Substitutions in a nanobody directed at a UPF0033 domain-containing protein

A binder that covers nonpolar side chains must also accommodate any charges beside them, because stripping water from a charged group is costly unless a partner takes its place. The site on this target, a UPF0033 domain-containing protein or one domain of it, posed that problem. Its largely helical surface set valine, leucine, methionine and alanine next to arginine, lysine and glutamate. The binder was a nanobody, a single antibody domain with three variable loops (CDR1, CDR2 and CDR3) on a framework. All structures here were computed, and every statement about binding was inferred from them without any measurement.

Target sequence: MAEQKVDVKGETCPVPLVEARKALRKAAPGDIVEIEGTHPASKKEIPMAVEALGLELVDIQEKNGVWTIKIRK

Starting nanobody sequence: DVQLVESGGGLVQPGGSLRLSCAASGDTSNIDIVGWYRQAPGKQRELVATILDGGYPAYADSVKGRFTISRDNAKNTVYLQMNSLRPEDTAVYYCNADDDSEEDEDAEYWGQGTLVTVSS

Co-folded model of the target and the binder:
Amino acid sequence: MAEQKVDVKGETCPVPLVEARKALRKAAPGDIVEIEGTHPASKKEIPMAVEALGLELVDIQEKNGVWTIKIRK
Amino acid sequence: DVQLVESGGGLVQPGGSLRLSCAASGDTSNIDIVGWYRQAPGKQRELVATILDGGYPAYADSVKGRFTISRDNAKNTVYLQMNSLRPEDTAVYYCNADDDSEEDEDAEYWGQGTLVTVSS
């Protein structure tokens, strides 16, 4: 089981979502994609898109304005 | 190989509407992300709307509520409905498609661009 990190700090909607989807495309089933960003609207949007794609949201955290979302393919 | 052909650009007054079309042809089976970008003179190209392979749309804050992206799978065409247009929406609009069959490269396809001018 592999883990891939995606850095979208400083990016705004819908760029973080697009980058997350690209990483998920490359991931194997069961892999973890970890997205790190700062845009508040994207923190809300990504979990909704993950649900719509039928994927698992493993974790969502934030400290000091930097959020991290983990998605299992 | 994928070709994208944009259409629907033109001159429109503020408050008006336009619908842009992006027709895809070729081997489109692996395209999972389609987006509309725009580039105004002297500015960097910006992503304004995207639609994912599950039909999930997303928008830049500057166009949210005014622009709607949609897809007609039967026609392999993605649309951008632009309402309540403003002079600051003036730009060349580009369709972009991302192909998941190109694992070793950044495989993106771009249309030629279609000019949208919002002016009285």

Residues are numbered sequentially along each chain, without an antibody numbering scheme. Every substitution was in the nanobody, and each candidate was made from and compared with the parent sequence, meaning the best design up to that point.

1. The first candidate carried Ile33Glu in CDR1, where isoleucine had packed against the target's Val18 and Arg21. Predicted binding was much weaker, and no reliable complex emerged. Although glutamate can pair with arginine, it probably made a poor cover for Val18 and the hydrocarbon stem of Arg21.

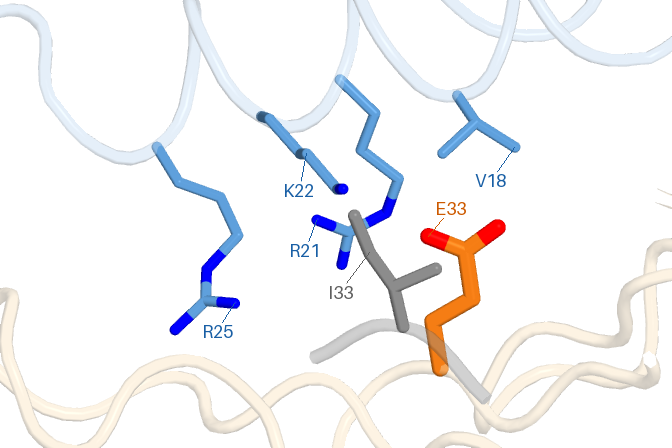
Ile33Glu is shown near target Val18, Arg21, Lys22 and Arg25, with the old side chain gray, the new one orange and target residues blue. These views use one predicted model apiece and draw its polar contacts as dashes; some don't hold up in repeat predictions, and the text doesn't count them.

2. Ile33Met was combined with Thr50Ser in CDR2. Ile33 had lain against target Val18 and Arg21, and Thr50 against target Pro14 and Val18. The modelled interaction got far weaker, leaving the binder's placement uncertain. Both substitutions removed a branched side chain beside Val18, which may have loosened the fit, but their effects could not be separated.

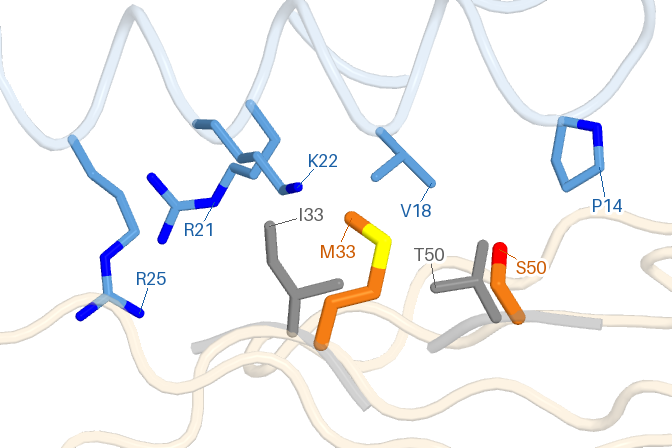
Ile33Met and Thr50Ser are shown with target Pro14, Val18 and Arg21.

3. Tyr56Asp replaced a CDR2 ring that had rested on the target's Leu17, Glu45, Met48 and Ala49. Predicted binding fell sharply, and the complex could not be modelled with confidence. Aspartate presumably left this mostly nonpolar patch uncovered while bringing a negative charge toward Glu45.

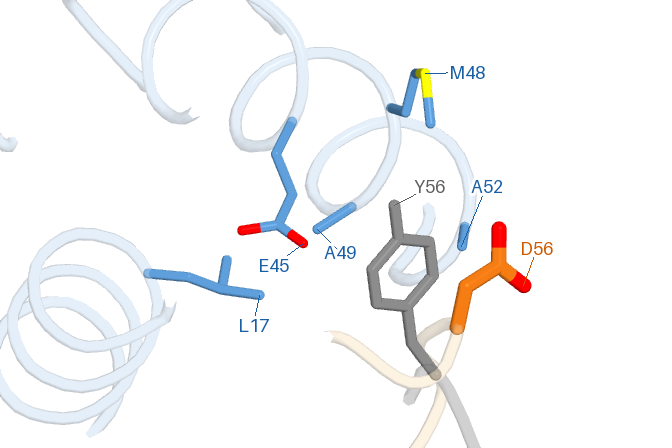
Tyr56Asp, laid onto the parent's pose, is shown with target Leu17, Glu45, Met48 and Ala49.

4. Tyr56Leu exchanged the same ring, with its contacts to target Leu17, Glu45, Met48 and Ala49, for an aliphatic side chain. Here too predicted binding was much weaker, with no dependable arrangement of the two proteins. Nonpolar character alone seemed insufficient, perhaps because leucine lacks the reach and flat face of a ring.

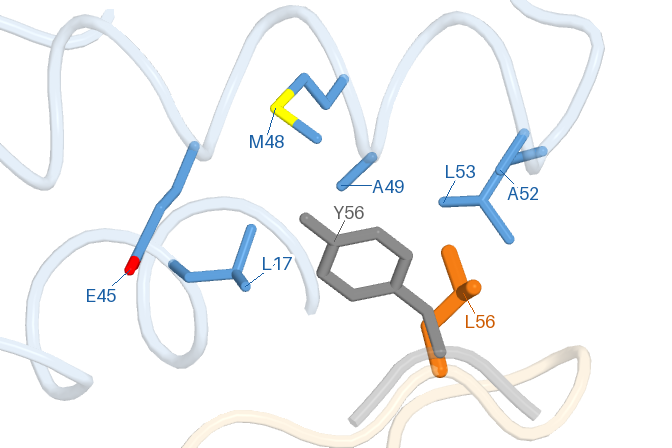
Tyr56Leu is shown with target Leu17, Glu45, Met48 and Ala49.

5. Ala107Ile enlarged a CDR3 residue that had no stable contact with the target. The modelled interaction was essentially unchanged, and the parent sequence was kept. Isoleucine did not engage the target either, which probably explained the indifference. A salt bridge appeared between binder Asp100 and target Arg25 without evident benefit.

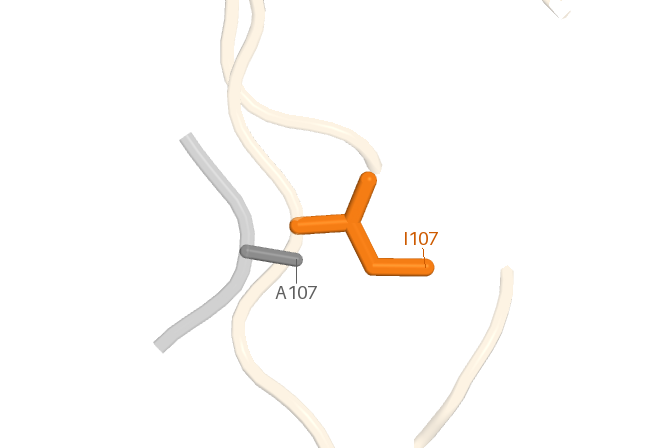
Ala107Ile is shown, with no target residue close enough to be drawn.

6. This candidate paired Tyr56Leu with Asp100Phe. Tyr56 had covered the patch around target Leu17 and Met48, while Asp100 in CDR3 had leaned on target Arg25. Predicted binding was weaker, and the binder's position was again doubtful. The decline was smaller than with Tyr56Leu alone, but without a trustworthy structure no contact could account for the difference.

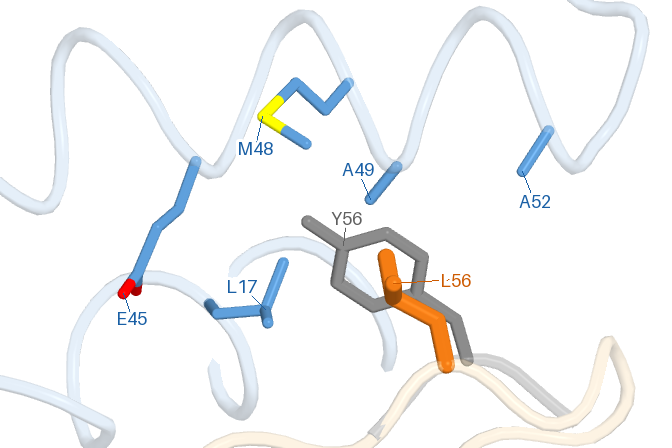
Tyr56Leu from this pair is shown with target Leu17, Glu45, Met48 and Ala49.

7. Thr50Val and Leu52Asn were introduced together in CDR2, where threonine had touched target Pro14 and Val18, and leucine target Leu17 and Arg21. Predicted binding stayed about level, so the parent sequence stood. The nanobody, however, sat differently. Both new residues packed against the target's Ala52, and the asparagine formed a hydrogen bond to its backbone. The result therefore said little about whether the original arrangement tolerated either substitution.

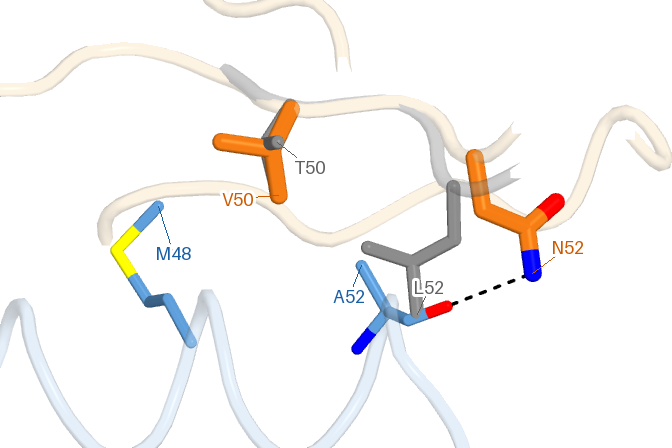
Leu52Asn and Thr50Val are shown with target Met48 and Ala52, the old binder laid onto the new pose.

8. Leu52Ile was combined with Gly55Lys, also in CDR2. The leucine had packed against target Leu17 and Arg21, whereas the glycine had made no lasting contact. The modelled interaction got stronger, and this candidate became the parent sequence. Ile52 kept both contacts and added the target's Leu53, which the binder's Lys55 and Asp53 now also touched, although binder Tyr56 lost target Met48. Covering Leu53 was a plausible source of the gain, since even lysine offers a hydrocarbon stem for packing, but neither substitution could be credited alone.

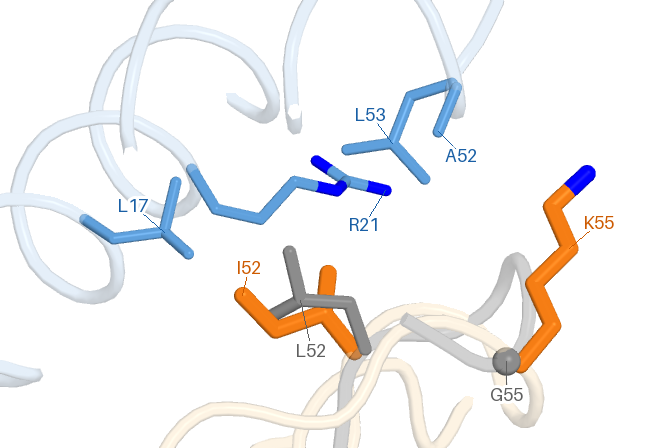
Leu52Ile and Gly55Lys are shown with target Leu17, Arg21, Ala52 and Leu53.

9. Tyr59Phe removed the hydroxyl from a CDR2 residue that only grazed the target's Cys13 and Pro14. There was no appreciable change in predicted binding, and the substitution was not retained. Phenylalanine brushed the same residues, suggesting that the hydroxyl mattered little. New salt bridges from binder Asp106 to target Arg25 and Lys26 brought no net advantage.

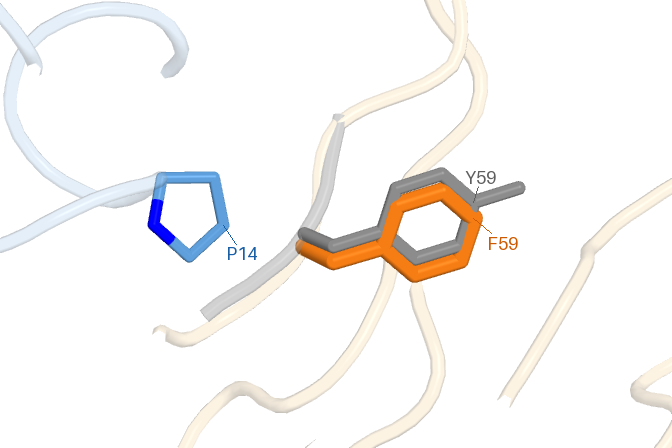
Tyr59Phe is shown beside target Pro14.

10. Asp99Gln neutralized a CDR3 residue that had made only slight contact with target Arg25. Predicted binding was stronger, and the substitution passed into the parent sequence. Gln99 itself had no steady contact with the target, but the binder's neighboring Asp98 gained a salt bridge to Arg25. The effect was probably indirect: removing one charge from this very acidic loop may have let another carboxylate settle into place.

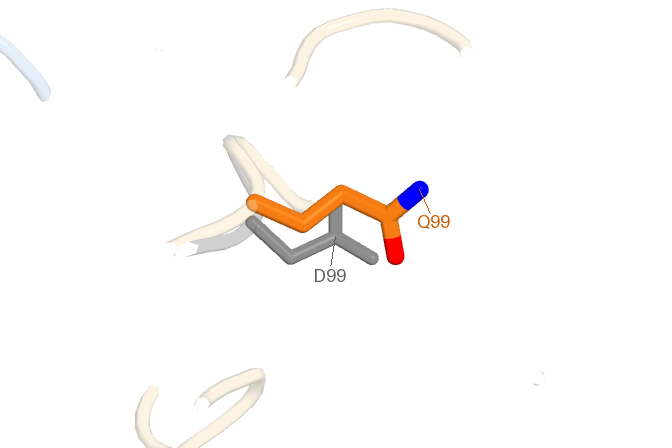
Asp99Gln is shown, with no target residue near enough to appear.

11. The next candidate joined Thr50Val to Ala58Arg in CDR2. Thr50 had packed against target Pro14 and Val18, and the small Ala58 had just reached target Pro14, Leu17 and Glu45. The modelled interaction weakened greatly. Val50 preserved the threonine's contacts, and Arg58 packed against all three of its neighbors and formed a salt bridge with Glu45. However, the binder's Ile33, Ile52 and Tyr56 lost target Val18, Leu53 and Leu17, respectively. The bulky arginine may have disturbed this nonpolar packing, although the valine could not be excluded as a cause.

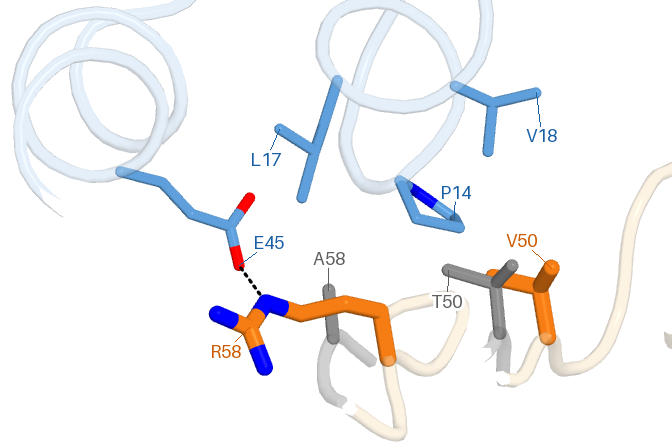
Ala58Arg and Thr50Val are shown with target Pro14, Leu17, Val18 and Glu45.

12. Ile52Leu restored the original residue where isoleucine had touched target Leu17, Arg21 and Leu53, and Ser101Val altered a CDR3 position with no regular contact. Predicted binding was much the same, and the parent sequence remained. The leucine kept Leu17 and Arg21 but missed Leu53, Val101 stayed clear of the target, and binder Asp98 lost a salt bridge to target Lys22. Either isomer thus seemed acceptable at binder position 52, hinting that Lys55 had contributed to the gain in candidate 8.

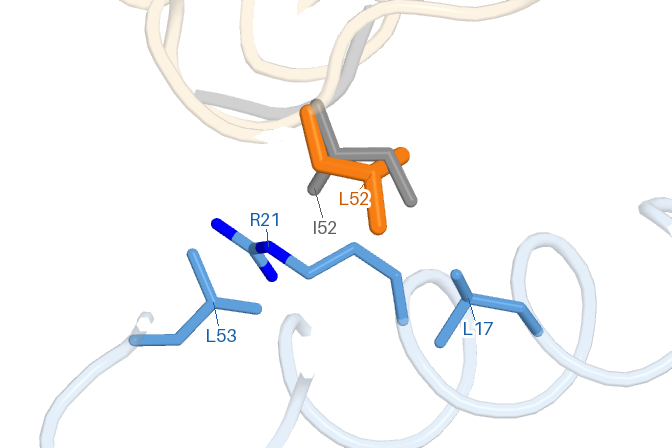
Ile52Leu is shown with target Leu17, Arg21 and Leu53.

13. Tyr56Phe deleted the hydroxyl from a ring that, in the current parent sequence, lay on target Leu17, Ala49 and Ala52. The modelled interaction strengthened, and Phe56 was carried forward. Phenylalanine held those contacts and recovered target Met48. Elsewhere, binder Asp53 packed against target Arg21, and binder Asp106 formed a salt bridge with target Lys26. The patch apparently suited a ring best when it had no polar group to accommodate.

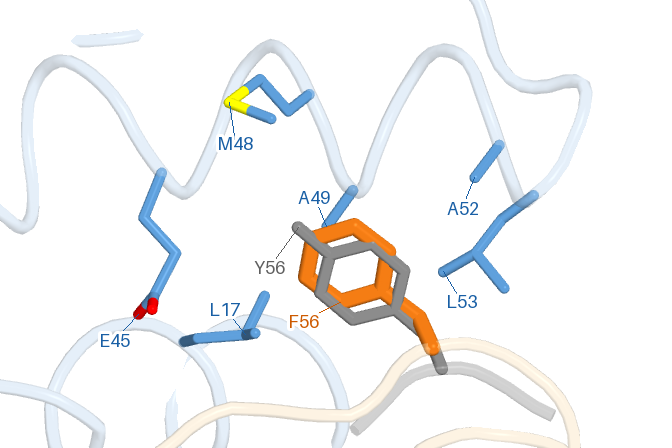
Tyr56Phe is shown with target Leu17, Met48, Ala49 and Ala52.

14. Phe56Met put a flexible chain in place of the ring spanning target Leu17, Met48, Ala49 and Ala52. Predicted binding was weaker. Methionine kept the two alanines and reached target Leu53 but gave up Leu17 and Met48. Binder Ile33 gained target Lys22, while the binder's Ile52 and Asp53 both lost Leu53, and Asp53 no longer packed against target Arg21. As with leucine, a nonaromatic side chain seemed unable to span the patch.

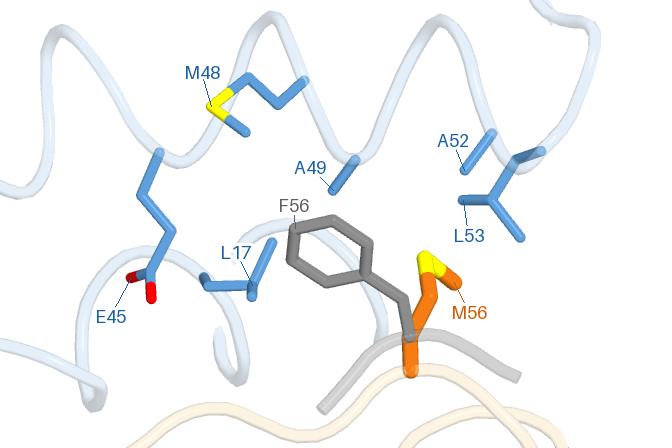
Phe56Met is shown with target Leu17, Met48, Ala49, Ala52 and Leu53.

15. Asp98Gly removed a CDR3 carboxylate that had formed salt bridges with target Lys22 and Arg25. The modelled interaction held roughly steady, and the parent sequence kept its aspartate. Glycine made only marginal contact with Arg25. These bridges may have been worth little in competition with water, which also cast doubt on them as the explanation for candidate 10.

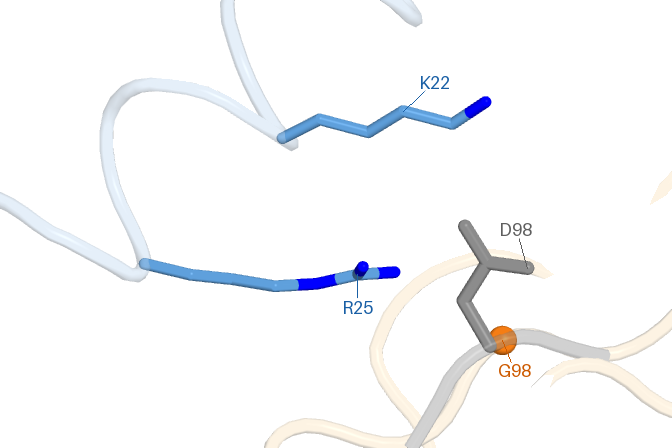
Asp98Gly is shown with target Lys22 and Arg25.

16. Ile52Asp was tested with Ala58Met. The isoleucine had packed against target Leu17, Arg21 and Leu53, and the alanine had lightly touched target Pro14, Leu17 and Glu45. Predicted binding dropped steeply, and no credible complex was obtained. A carboxylate between two leucines, crowding at binder position 58, or both could have been responsible.

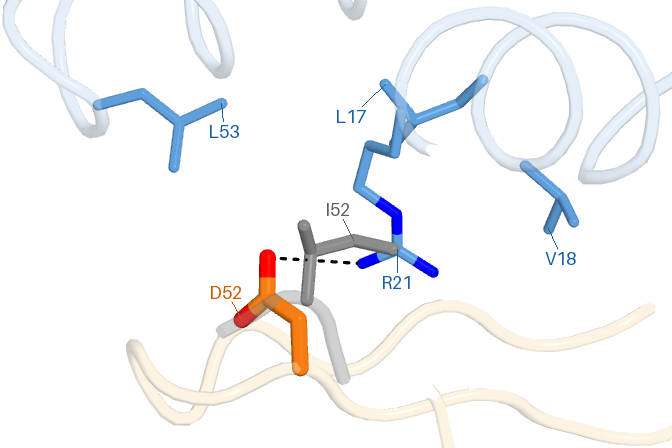
Ile52Asp from this pair is shown with target Leu17, Val18, Arg21 and Leu53.

17. Ile33Phe placed a ring where the CDR1 isoleucine had met target Val18 and Arg21. The modelled interaction became much weaker. Phe33 made no persistent contact with the target. The binder also lost the packing of Asp53 on target Arg21 and of Lys55 on target Leu53, along with a hydrogen bond from framework Asp61 to target His39. The ring was probably too large for a space that fitted isoleucine.

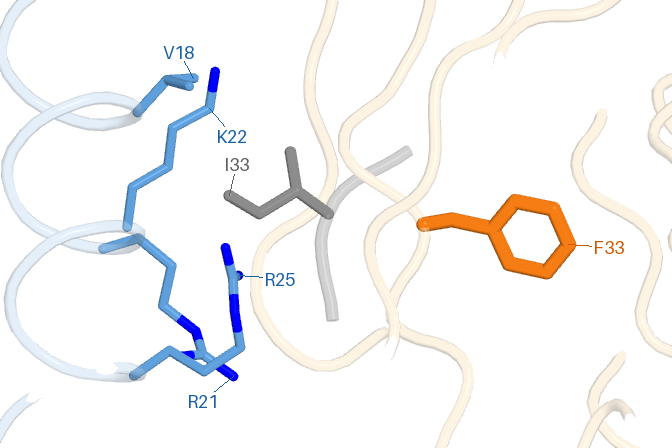
Ile33Phe is shown with target Val18, Arg21, Lys22 and Arg25.

18. Asp32Asn in CDR1 was combined with Phe56Tyr. The aspartate had packed against target Arg21 and formed salt bridges with Arg21 and Arg25, while the phenylalanine had covered target Leu17, Met48, Ala49 and Ala52. Predicted binding was far weaker. Asn32 still touched Arg21 but made neither bridge, and Tyr56 lost Met48. Binder Ile33 gained target Lys22, whereas binder Asp53 lost its packing on Arg21 and binder Asp98 its bridge to Lys22. The decline exceeded the difference between tyrosine and phenylalanine in candidate 13, suggesting that the charge of Asp32 also mattered.

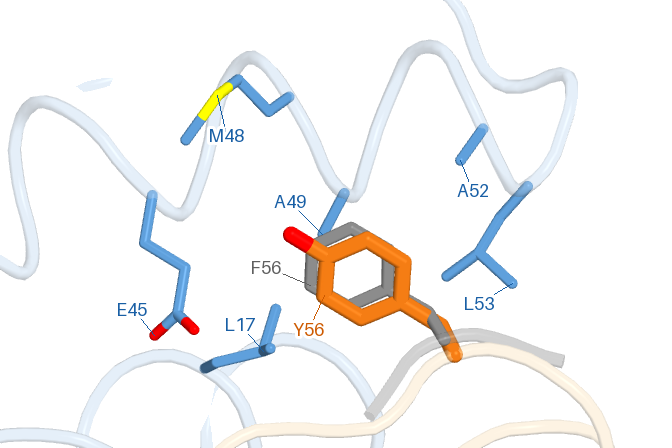
Phe56Tyr from this pair is shown with target Leu17, Met48, Ala49 and Ala52.

The best design overall was candidate 13, which carried Leu52Ile, Gly55Lys, Tyr56Phe and Asp99Gln. Its interface was modelled with confidence, and its predicted binding was much stronger than that of the starting nanobody.

Final nanobody sequence: DVQLVESGGGLVQPGGSLRLSCAASGDTSNIDIVGWYRQAPGKQRELVATIIDGKFPAYADSVKGRFTISRDNAKNTVYLQMNSLRPEDTAVYYCNADQDSEEDEDAEYWGQGTLVTVSS

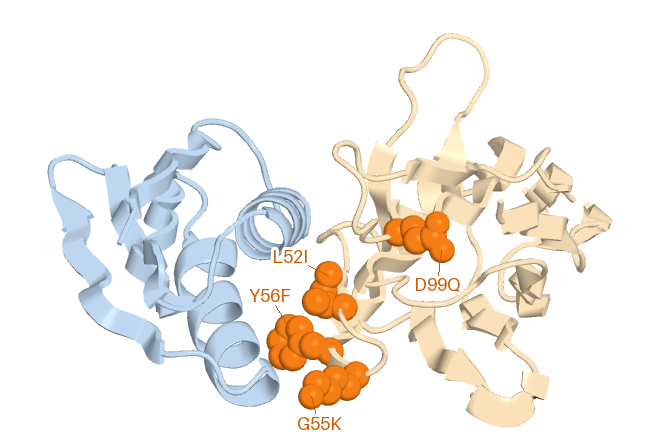
The final complex is shown with the target pale blue, the binder pale orange and the side chains that differ from the start as orange spheres.

For this target, the predictions favored closely fitted nonpolar packing bordered by acidic residues. The clearest preferences were for isoleucine at binder position 33, against target Val18 and Arg21, and phenylalanine at position 56, across target Leu17, Met48, Ala49 and Ala52. Isoleucine or leucine at binder position 52 covered target Leu17 and Arg21, with binder Lys55 extending the interface to target Leu53. The binder's Thr50 and framework Leu47 lay over target Pro14 and Val18, although neither was varied alone.

Around this core, the models favored keeping binder Asp32 opposite target Arg21 and Arg25, with the untested Asp53 also pairing with Arg21. The acidic CDR3 faced target Lys22, Arg25 and Lys26, but its Asp98 appeared dispensable, and glutamine was preferred to aspartate at position 99. The predictions argued against a charge or a ring at binder position 33, against nonaromatic residues at 56 and, on the evidence of paired substitutions only, against aspartate at 52 and long side chains at 58. An added salt bridge did not make up for a candidate's lost nonpolar packing.